# Side-chain swaps in a minibinder for a ferritin/DPS domain protein

The target is a ferritin/DPS domain-containing protein from Rhodothermales.

Target sequence: MFPVLRPILNKGGAGRYISREETVPRLNPLVAQHLRVLSAYDYALPRLSSAIDATELNALMPYARTHAAKLSETVFSMGGTPPNGTDLEPGASGQGTTDAEMLYHILDLERAYHDALSEEVDSVHHQERTRAILTHVADGSETRLEALRALTNRLPRPARD

Starting binder: SDEEEEELVKRLRRMVHHFSENLFIGMLIDYIADSDERTREIVKEFMEEIENPKRKAALKAAYREKFGE

Folding the sequences together gives this model.
Amino acid sequence: MFPVLRPILNKGGAGRYISREETVPRLNPLVAQHLRVLSAYDYALPRLSSAIDATELNALMPYARTHAAKLSETVFSMGGTPPNGTDLEPGASGQGTTDAEMLYHILDLERAYHDALSEEVDSVHHQERTRAILTHVADGSETRLEALRALTNRLPRPARD
Amino acid sequence: SDEEEEELVKRLRRMVHHFSENLFIGMLIDYIADSDERTREIVKEFMEEIENPKRKAALKAAYREKFGE
């Protein structure tokens, strides 16, 4: 097995970047994950019993929406078409019924998304503009993840079943 | 540059059509609220190209609610 390397040829600017055509299929799954995160926020917000928690969760939405749009714009700039979320049904099962269930569901989605963003930034030699956008989106994801940890800190993680 | 401007305009046109046709009109509105005034002006012009009258009206209502226009 070859070790996972940042291309050595690219560290001094000597290597090749992945093409726009190769970039689209890498970004589109990230767009889809981001839209699923937004959908989970939309599910939880009208259902949370804690008004304070709902207010704090709602405050995260504008940047989350903006970053999803920037990532989608990047796909368009590469000649691709991003996912549009038509396959995300409101009220989908498995998103929870109690505040803890809903907030931990969001936390789990945000953790998985942040991990995917970080891995993509670190392991692929994206073109400079794309990498900057991914890093910006990853920073926003980290901020939301930290807020979700604070929201869930006082809540017991729901039991499976 | 004129080339960068033309590319931005093309992308914004695609974004307006893309998000007006799905559940994420709020993404477009929040995007332009975080953008400069030129971007907002361009998006406002492309809203008129929306063919579905119900979706056009919804987008224009959301824009008006956010920006007062």

All structures and binding outcomes here come from computation, not measurement.

1. We begin with Met27Gln in the binder's second helix, where methionine rests against target Leu35, Leu38, Arg65, Ala68 and Ala69. The swap is predicted to impair binding. No reliable bound structure emerges, but a polar amide probably suits this largely nonpolar patch poorly.

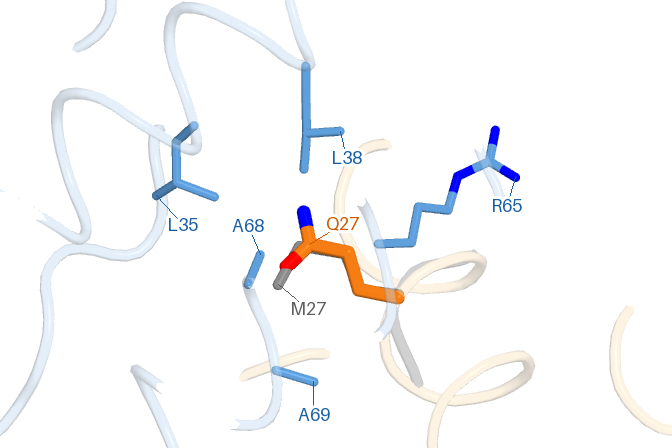
Met27Gln, with the old side chain gray, the new one orange, and target Leu35, Leu38, Arg65, Ala68 and Ala69 blue. Only one of the repeated predictions is pictured each time, with dashes for its possible hydrogen bonds; the description keeps to bonds found in a majority of the models.

2. Next come Phe19Tyr and Asp34Glu. The phenylalanine grazes target Ser72, while the aspartate touches target Thr66 and forms a salt bridge with Lys70. Predicted binding is greatly reduced, and the binder cannot be placed with confidence. The added hydroxyl or the longer acid might disturb the fit.

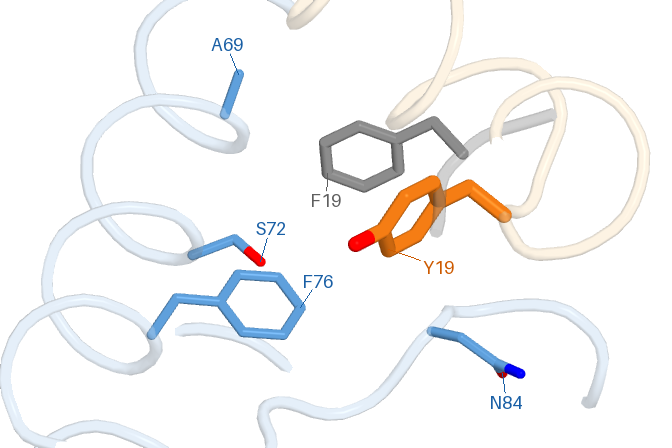
Phe19Tyr beside target Ala69, Ser72, Phe76 and Asn84.

3. This step pairs Arg14Thr with Leu23Gln. The arginine, in the first helix, lies against target Phe76 and hydrogen-bonds to the backbone of Phe76 and Gly80; the leucine has no lasting contact. The calculation disfavors the pair and leaves its placement uncertain. Threonine may be too short to cover Phe76, though either swap could be responsible.

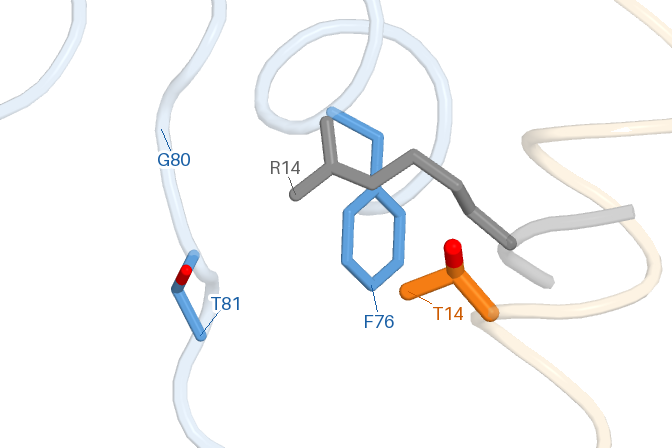
Arg14Thr near target Phe76, Gly80 and Thr81.

4. Met27Tyr again replaces the methionine lying among the target's leucines and alanines. The variant is predicted to bind more weakly. With no dependable model of it, we can only infer that a rigid ring fits here less well than a slender chain.

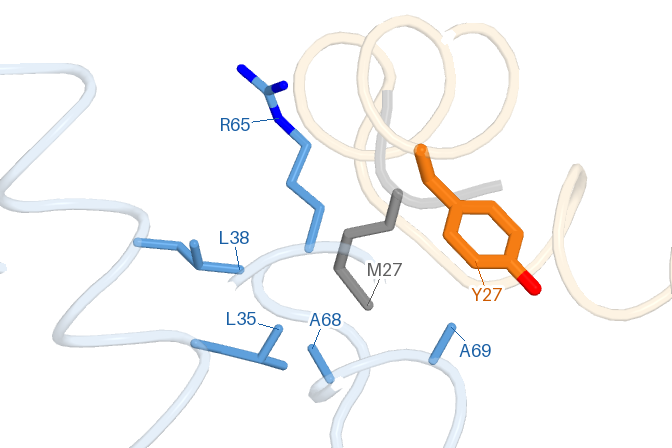
Met27Tyr among target Leu35, Leu38, Arg65, Ala68 and Ala69.

5. Now take Arg14Met with His18Val. Both old residues touch target Phe76, and the histidine also reaches Pro82 and Asn84 in the target's loop. Together the swaps are predicted to be very harmful. The new contacts are unknown, but losing a charge and a ring around Phe76 is a plausible cause.

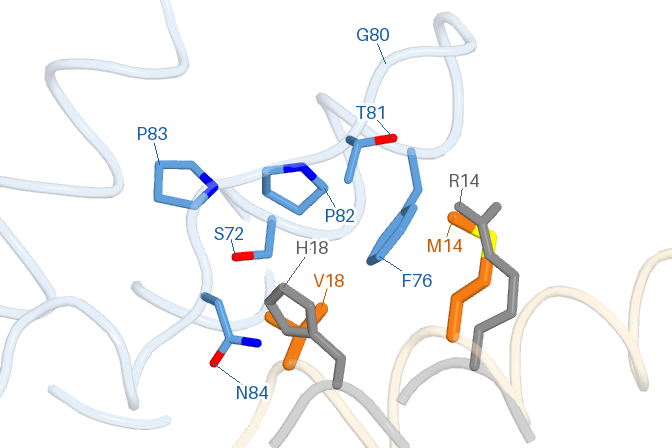
His18Val and Arg14Met around target Phe76, Gly80, Pro82 and Asn84.

6. Arg11Lys changes a first-helix residue that touches target Ser77 and forms a salt bridge with Glu73. Predicted binding is reduced, with no clear bound arrangement. Since the charge is preserved, arginine's reach or its forked hydrogen-bonding tip probably matters. The starting design is still the current lead.

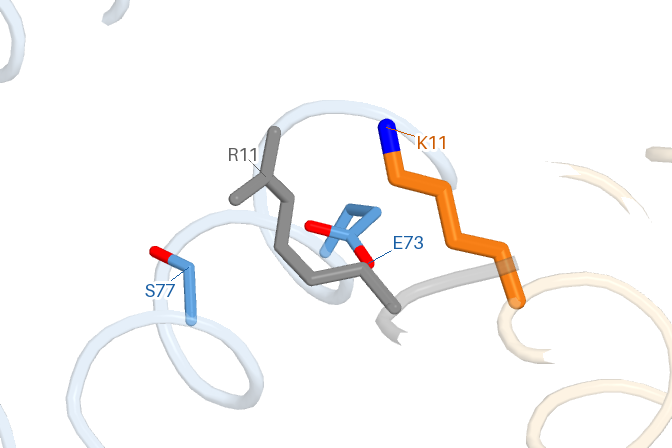
Arg11Lys opposite target Glu73 and Ser77.

7. Arg14Lys makes the same exchange at the arginine touching target Phe76 and the Gly80 backbone. It is predicted to improve binding and gives us the current lead. Lysine keeps the Phe76 contact without the backbone hydrogen bonds, suggesting those are dispensable. Binder Leu23 gains target Leu38, while binder Phe24 leaves target Leu35 and Gly85. These shifts do not clearly explain the gain.

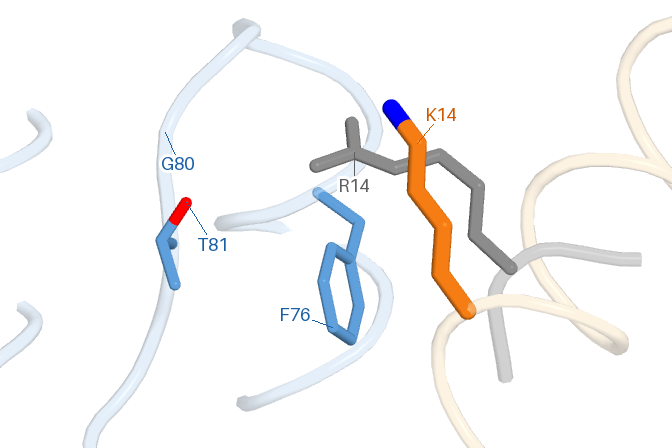
Arg14Lys near target Phe76, Gly80 and Thr81.

8. Four swaps arrive together: Lys10Glu, Phe24Leu, Gly26Asp and Met27Ile. The lysine and phenylalanine have no stable contacts, the glycine brushes target Arg65, and the methionine touches target Leu38, Arg65, Ala68 and Ala69. The set is favored by the calculation and carried forward. Asp26 now rests on target Arg65, plausibly helped by their opposite charges, and Ile27 keeps all of methionine's partners except Ala68. Leu24 skims target Leu35 and Asn84, and Glu10 stays free. Nearby contacts also shift, and no single swap can take the credit.

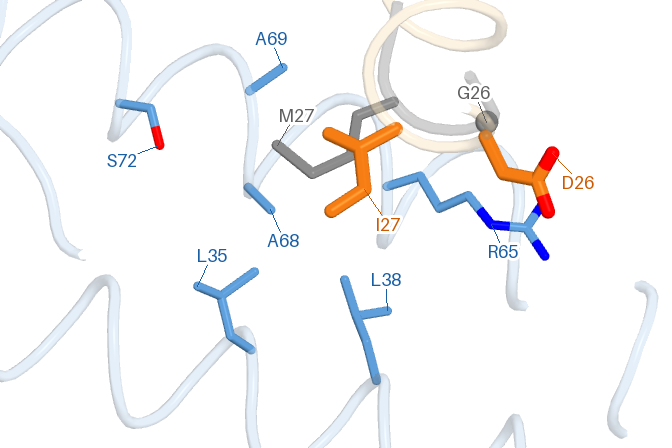
Met27Ile and Gly26Asp with target Leu38, Arg65 and Ala69.

9. Leu24Asp and Ile27Trp replace the leucine skimming target Leu35 and Asn84 and the isoleucine on target Leu38, Arg65 and Ala69. This design is predicted to bind far more weakly, and no trustworthy complex results. Tryptophan may be too bulky, echoing tyrosine here, and aspartate may bring charge too near Leu35.

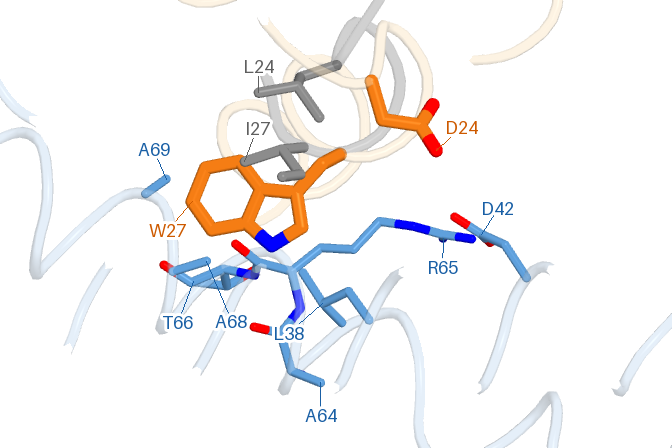
Ile27Trp and Leu24Asp laid onto the earlier design's pose, with target Leu38, Asp42, Arg65 and Ala69.

10. Phe46Gln lies in the binder's third helix, where phenylalanine makes no sustained target contact. The swap is predicted to be harmful. Glutamine makes none either, and small contact shifts around target Asn84 and Glu73 offer no clear explanation.

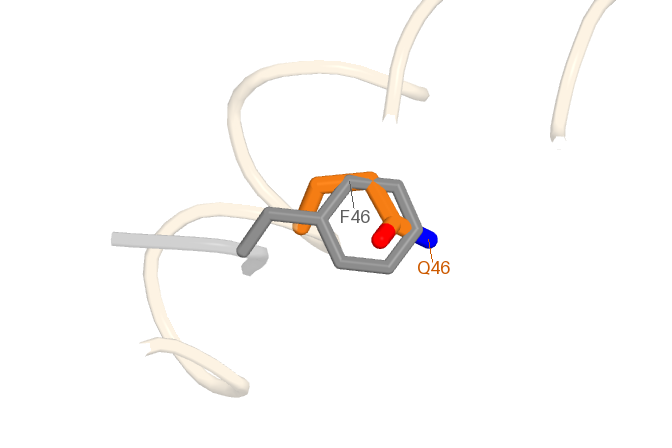
Phe46Gln, with no target residue close enough to draw.

11. Consider Arg11Leu, Lys14Phe and Leu23Trp. The arginine pairs with target Glu73, the lysine leans on target Phe76, and the leucine has no regular partner. The calculation strongly disfavors the trio and yields no convincing complex. Leucine cannot form the Glu73 salt bridge, which is probably part of the cost.

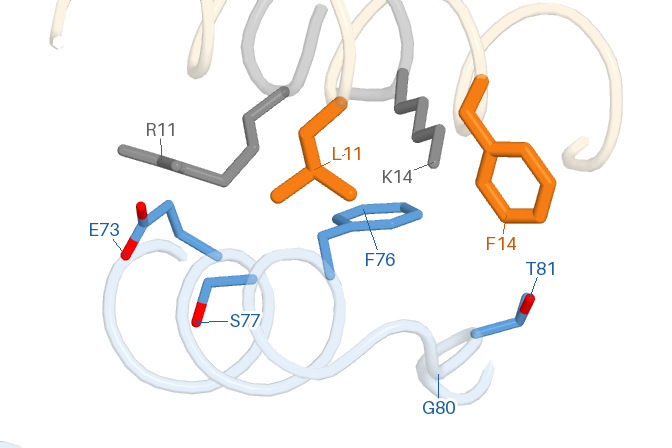
Arg11Leu and Lys14Phe laid onto the earlier design's pose, with target Glu73, Phe76 and Ser77.

12. This step combines Asn22Pro, Leu23Tyr and Tyr63Trp. Of the old residues, only the asparagine steadily engages the target, touching Asn84 and hydrogen-bonding to its backbone. Predicted binding is improved, and this becomes the current lead. Tyr23 hydrogen-bonds to the backbone of target Asn84, Gly85 and Thr86 and lies against Gly85 and Pro90, while Pro22 and Trp63 have no lasting contacts. Binder Leu24 and Tyr31 also settle against target Asn84 and Glu73, respectively. The loop contacts may help, or proline may steady the start of the second helix.

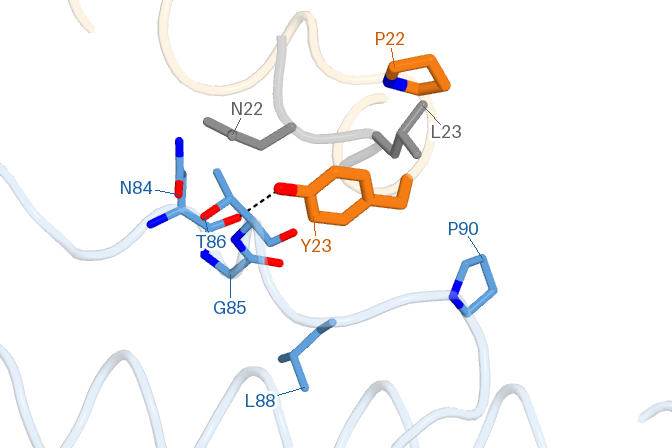
Leu23Tyr and Asn22Pro beside target Asn84, Gly85, Thr86 and Pro90.

13. Tyr23Lys replaces that loop-binding tyrosine, and Phe46Gln again changes the phenylalanine outside the interface. The result is predicted to bind more tightly, so both swaps stay. Neither new residue holds onto the target, so the contacts do not explain this, but tyrosine's hydrogen bonds appear unnecessary. Phe46Gln was disfavored alone; its effect may depend on context or be outweighed here.

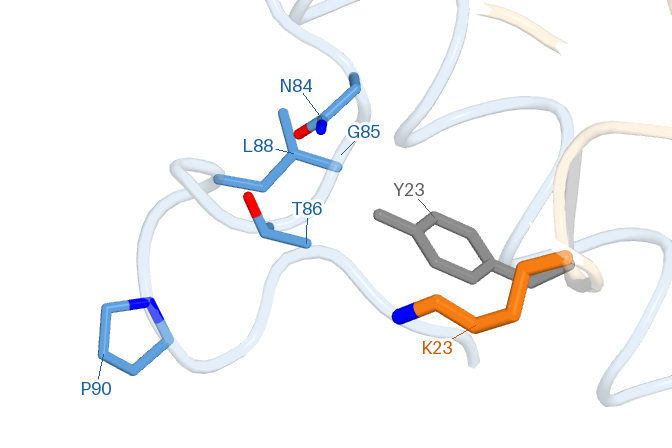
Tyr23Lys beside target Asn84, Gly85, Thr86 and Pro90.

14. Arg11Ser and Asp30Arg alter the salt-bridge partners of target Glu73 and Arg65; the aspartate also contacts target Pro62 and Thr66. The pair is predicted to impair binding severely. Ser11 hardly reaches the target, and Arg30 still touches Pro62 and Arg65, now setting like charges together. Both bridges vanish, as do binder Asp34's bridge to target Lys70 and binder Tyr31's hydrogen bond to Glu73. Lost charge pairing is the likely cause.

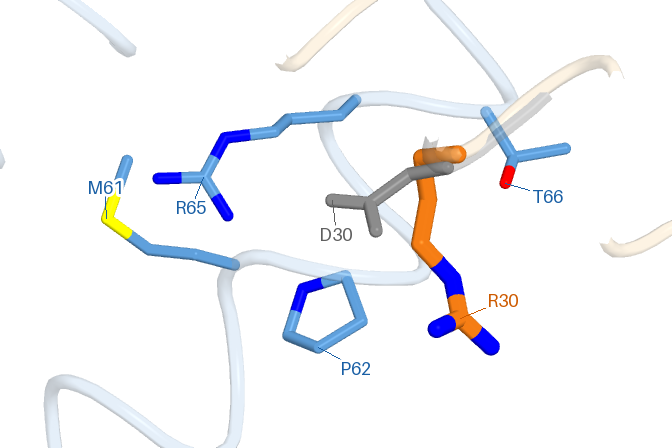
Asp30Arg with target Met61, Pro62, Arg65 and Thr66.

15. Now come Met15Trp, Leu24Glu and Asp26Tyr. The methionine nestles among target Ala69, Ser72, Glu73 and Phe76, while the leucine touches target Asn84 and the aspartate target Arg65. Predicted binding is sharply reduced, and the bound geometry is unresolved. Tryptophan may crowd the target's helix, and tyrosine removes a potentially useful charge beside Arg65.

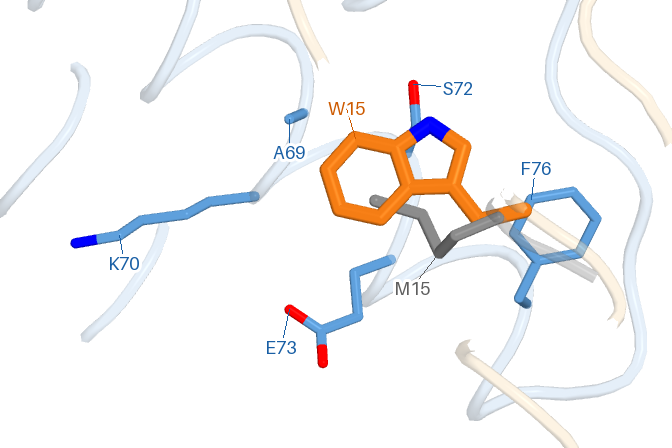
Met15Trp laid onto the earlier design's pose, with target Ala69, Ser72, Glu73 and Phe76.

16. Here we have Lys14Arg, Lys23Leu, Leu24Phe and Ile25Gln. Lys14 touches target Phe76 and Leu24 target Asn84; the other two lack steady partners. The combination is strongly disfavored by the calculation. Yet Arg14 hydrogen-bonds to target Gly80 and Thr81, Leu23 reaches target Leu88 and Pro90, and Phe24 adds target Leu35 and Gly85. Gln25 stays free, and binder Tyr31 no longer rests against target Glu73. These mostly added contacts do not account for so large a drop.

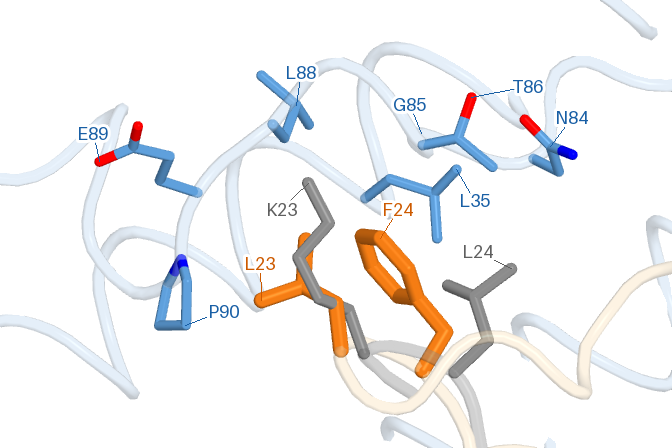
Lys23Leu and Leu24Phe with target Leu35, Asn84, Gly85, Leu88 and Pro90.

The best design is the one from step 13, predicted to bind far more tightly than the start. It carries Lys10Glu, Arg14Lys, Asn22Pro, Leu23Lys, Phe24Leu, Gly26Asp, Met27Ile, Phe46Gln and Tyr63Trp, and its interface is modelled with confidence.

Final binder: SDEEEEELVERLRKMVHHFSEPKLIDILIDYIADSDERTREIVKEQMEEIENPKRKAALKAAWREKFGE

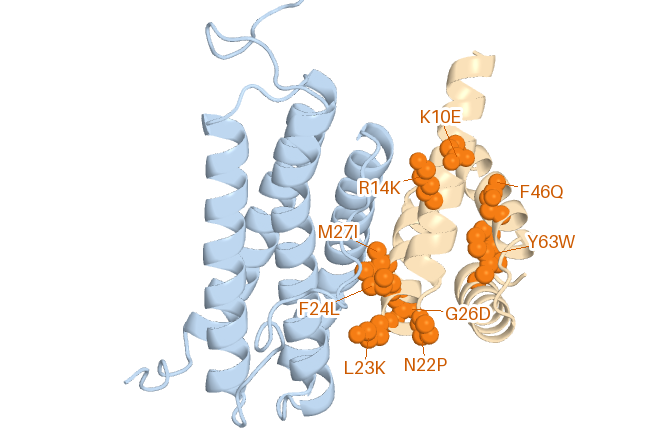
The final complex, with the target pale blue, the binder pale orange and side chains that differ from the start as orange spheres.

So what does this target want? On the binder's first helix, the predictions favor arginine at 11 to pair with target Glu73, but lysine at 14 against target Phe76. Binder Met15, His18 and Phe19 supply a flexible nonpolar chain and two rings, covering the target from Ala69 to Phe76 and the adjoining loop, though none of them was changed alone.

On the second helix, the predictions favor a medium-sized nonpolar residue at 27, isoleucine or methionine, against target Leu38 and Ala69. Around it, binder Asp26 and Asp30 face target Arg65, binder Asp34 pairs with target Lys70, and binder Tyr31 hydrogen-bonds to target Glu73.

The predictions argue against glutamine or aromatic rings at 27. With less certainty, because the swaps came in groups, they also disfavor tryptophan at 15, acids at 24 and a positive charge at 30. Extra contacts with the target's loop from Asn84 to Pro90 are no dependable route to tighter predicted binding.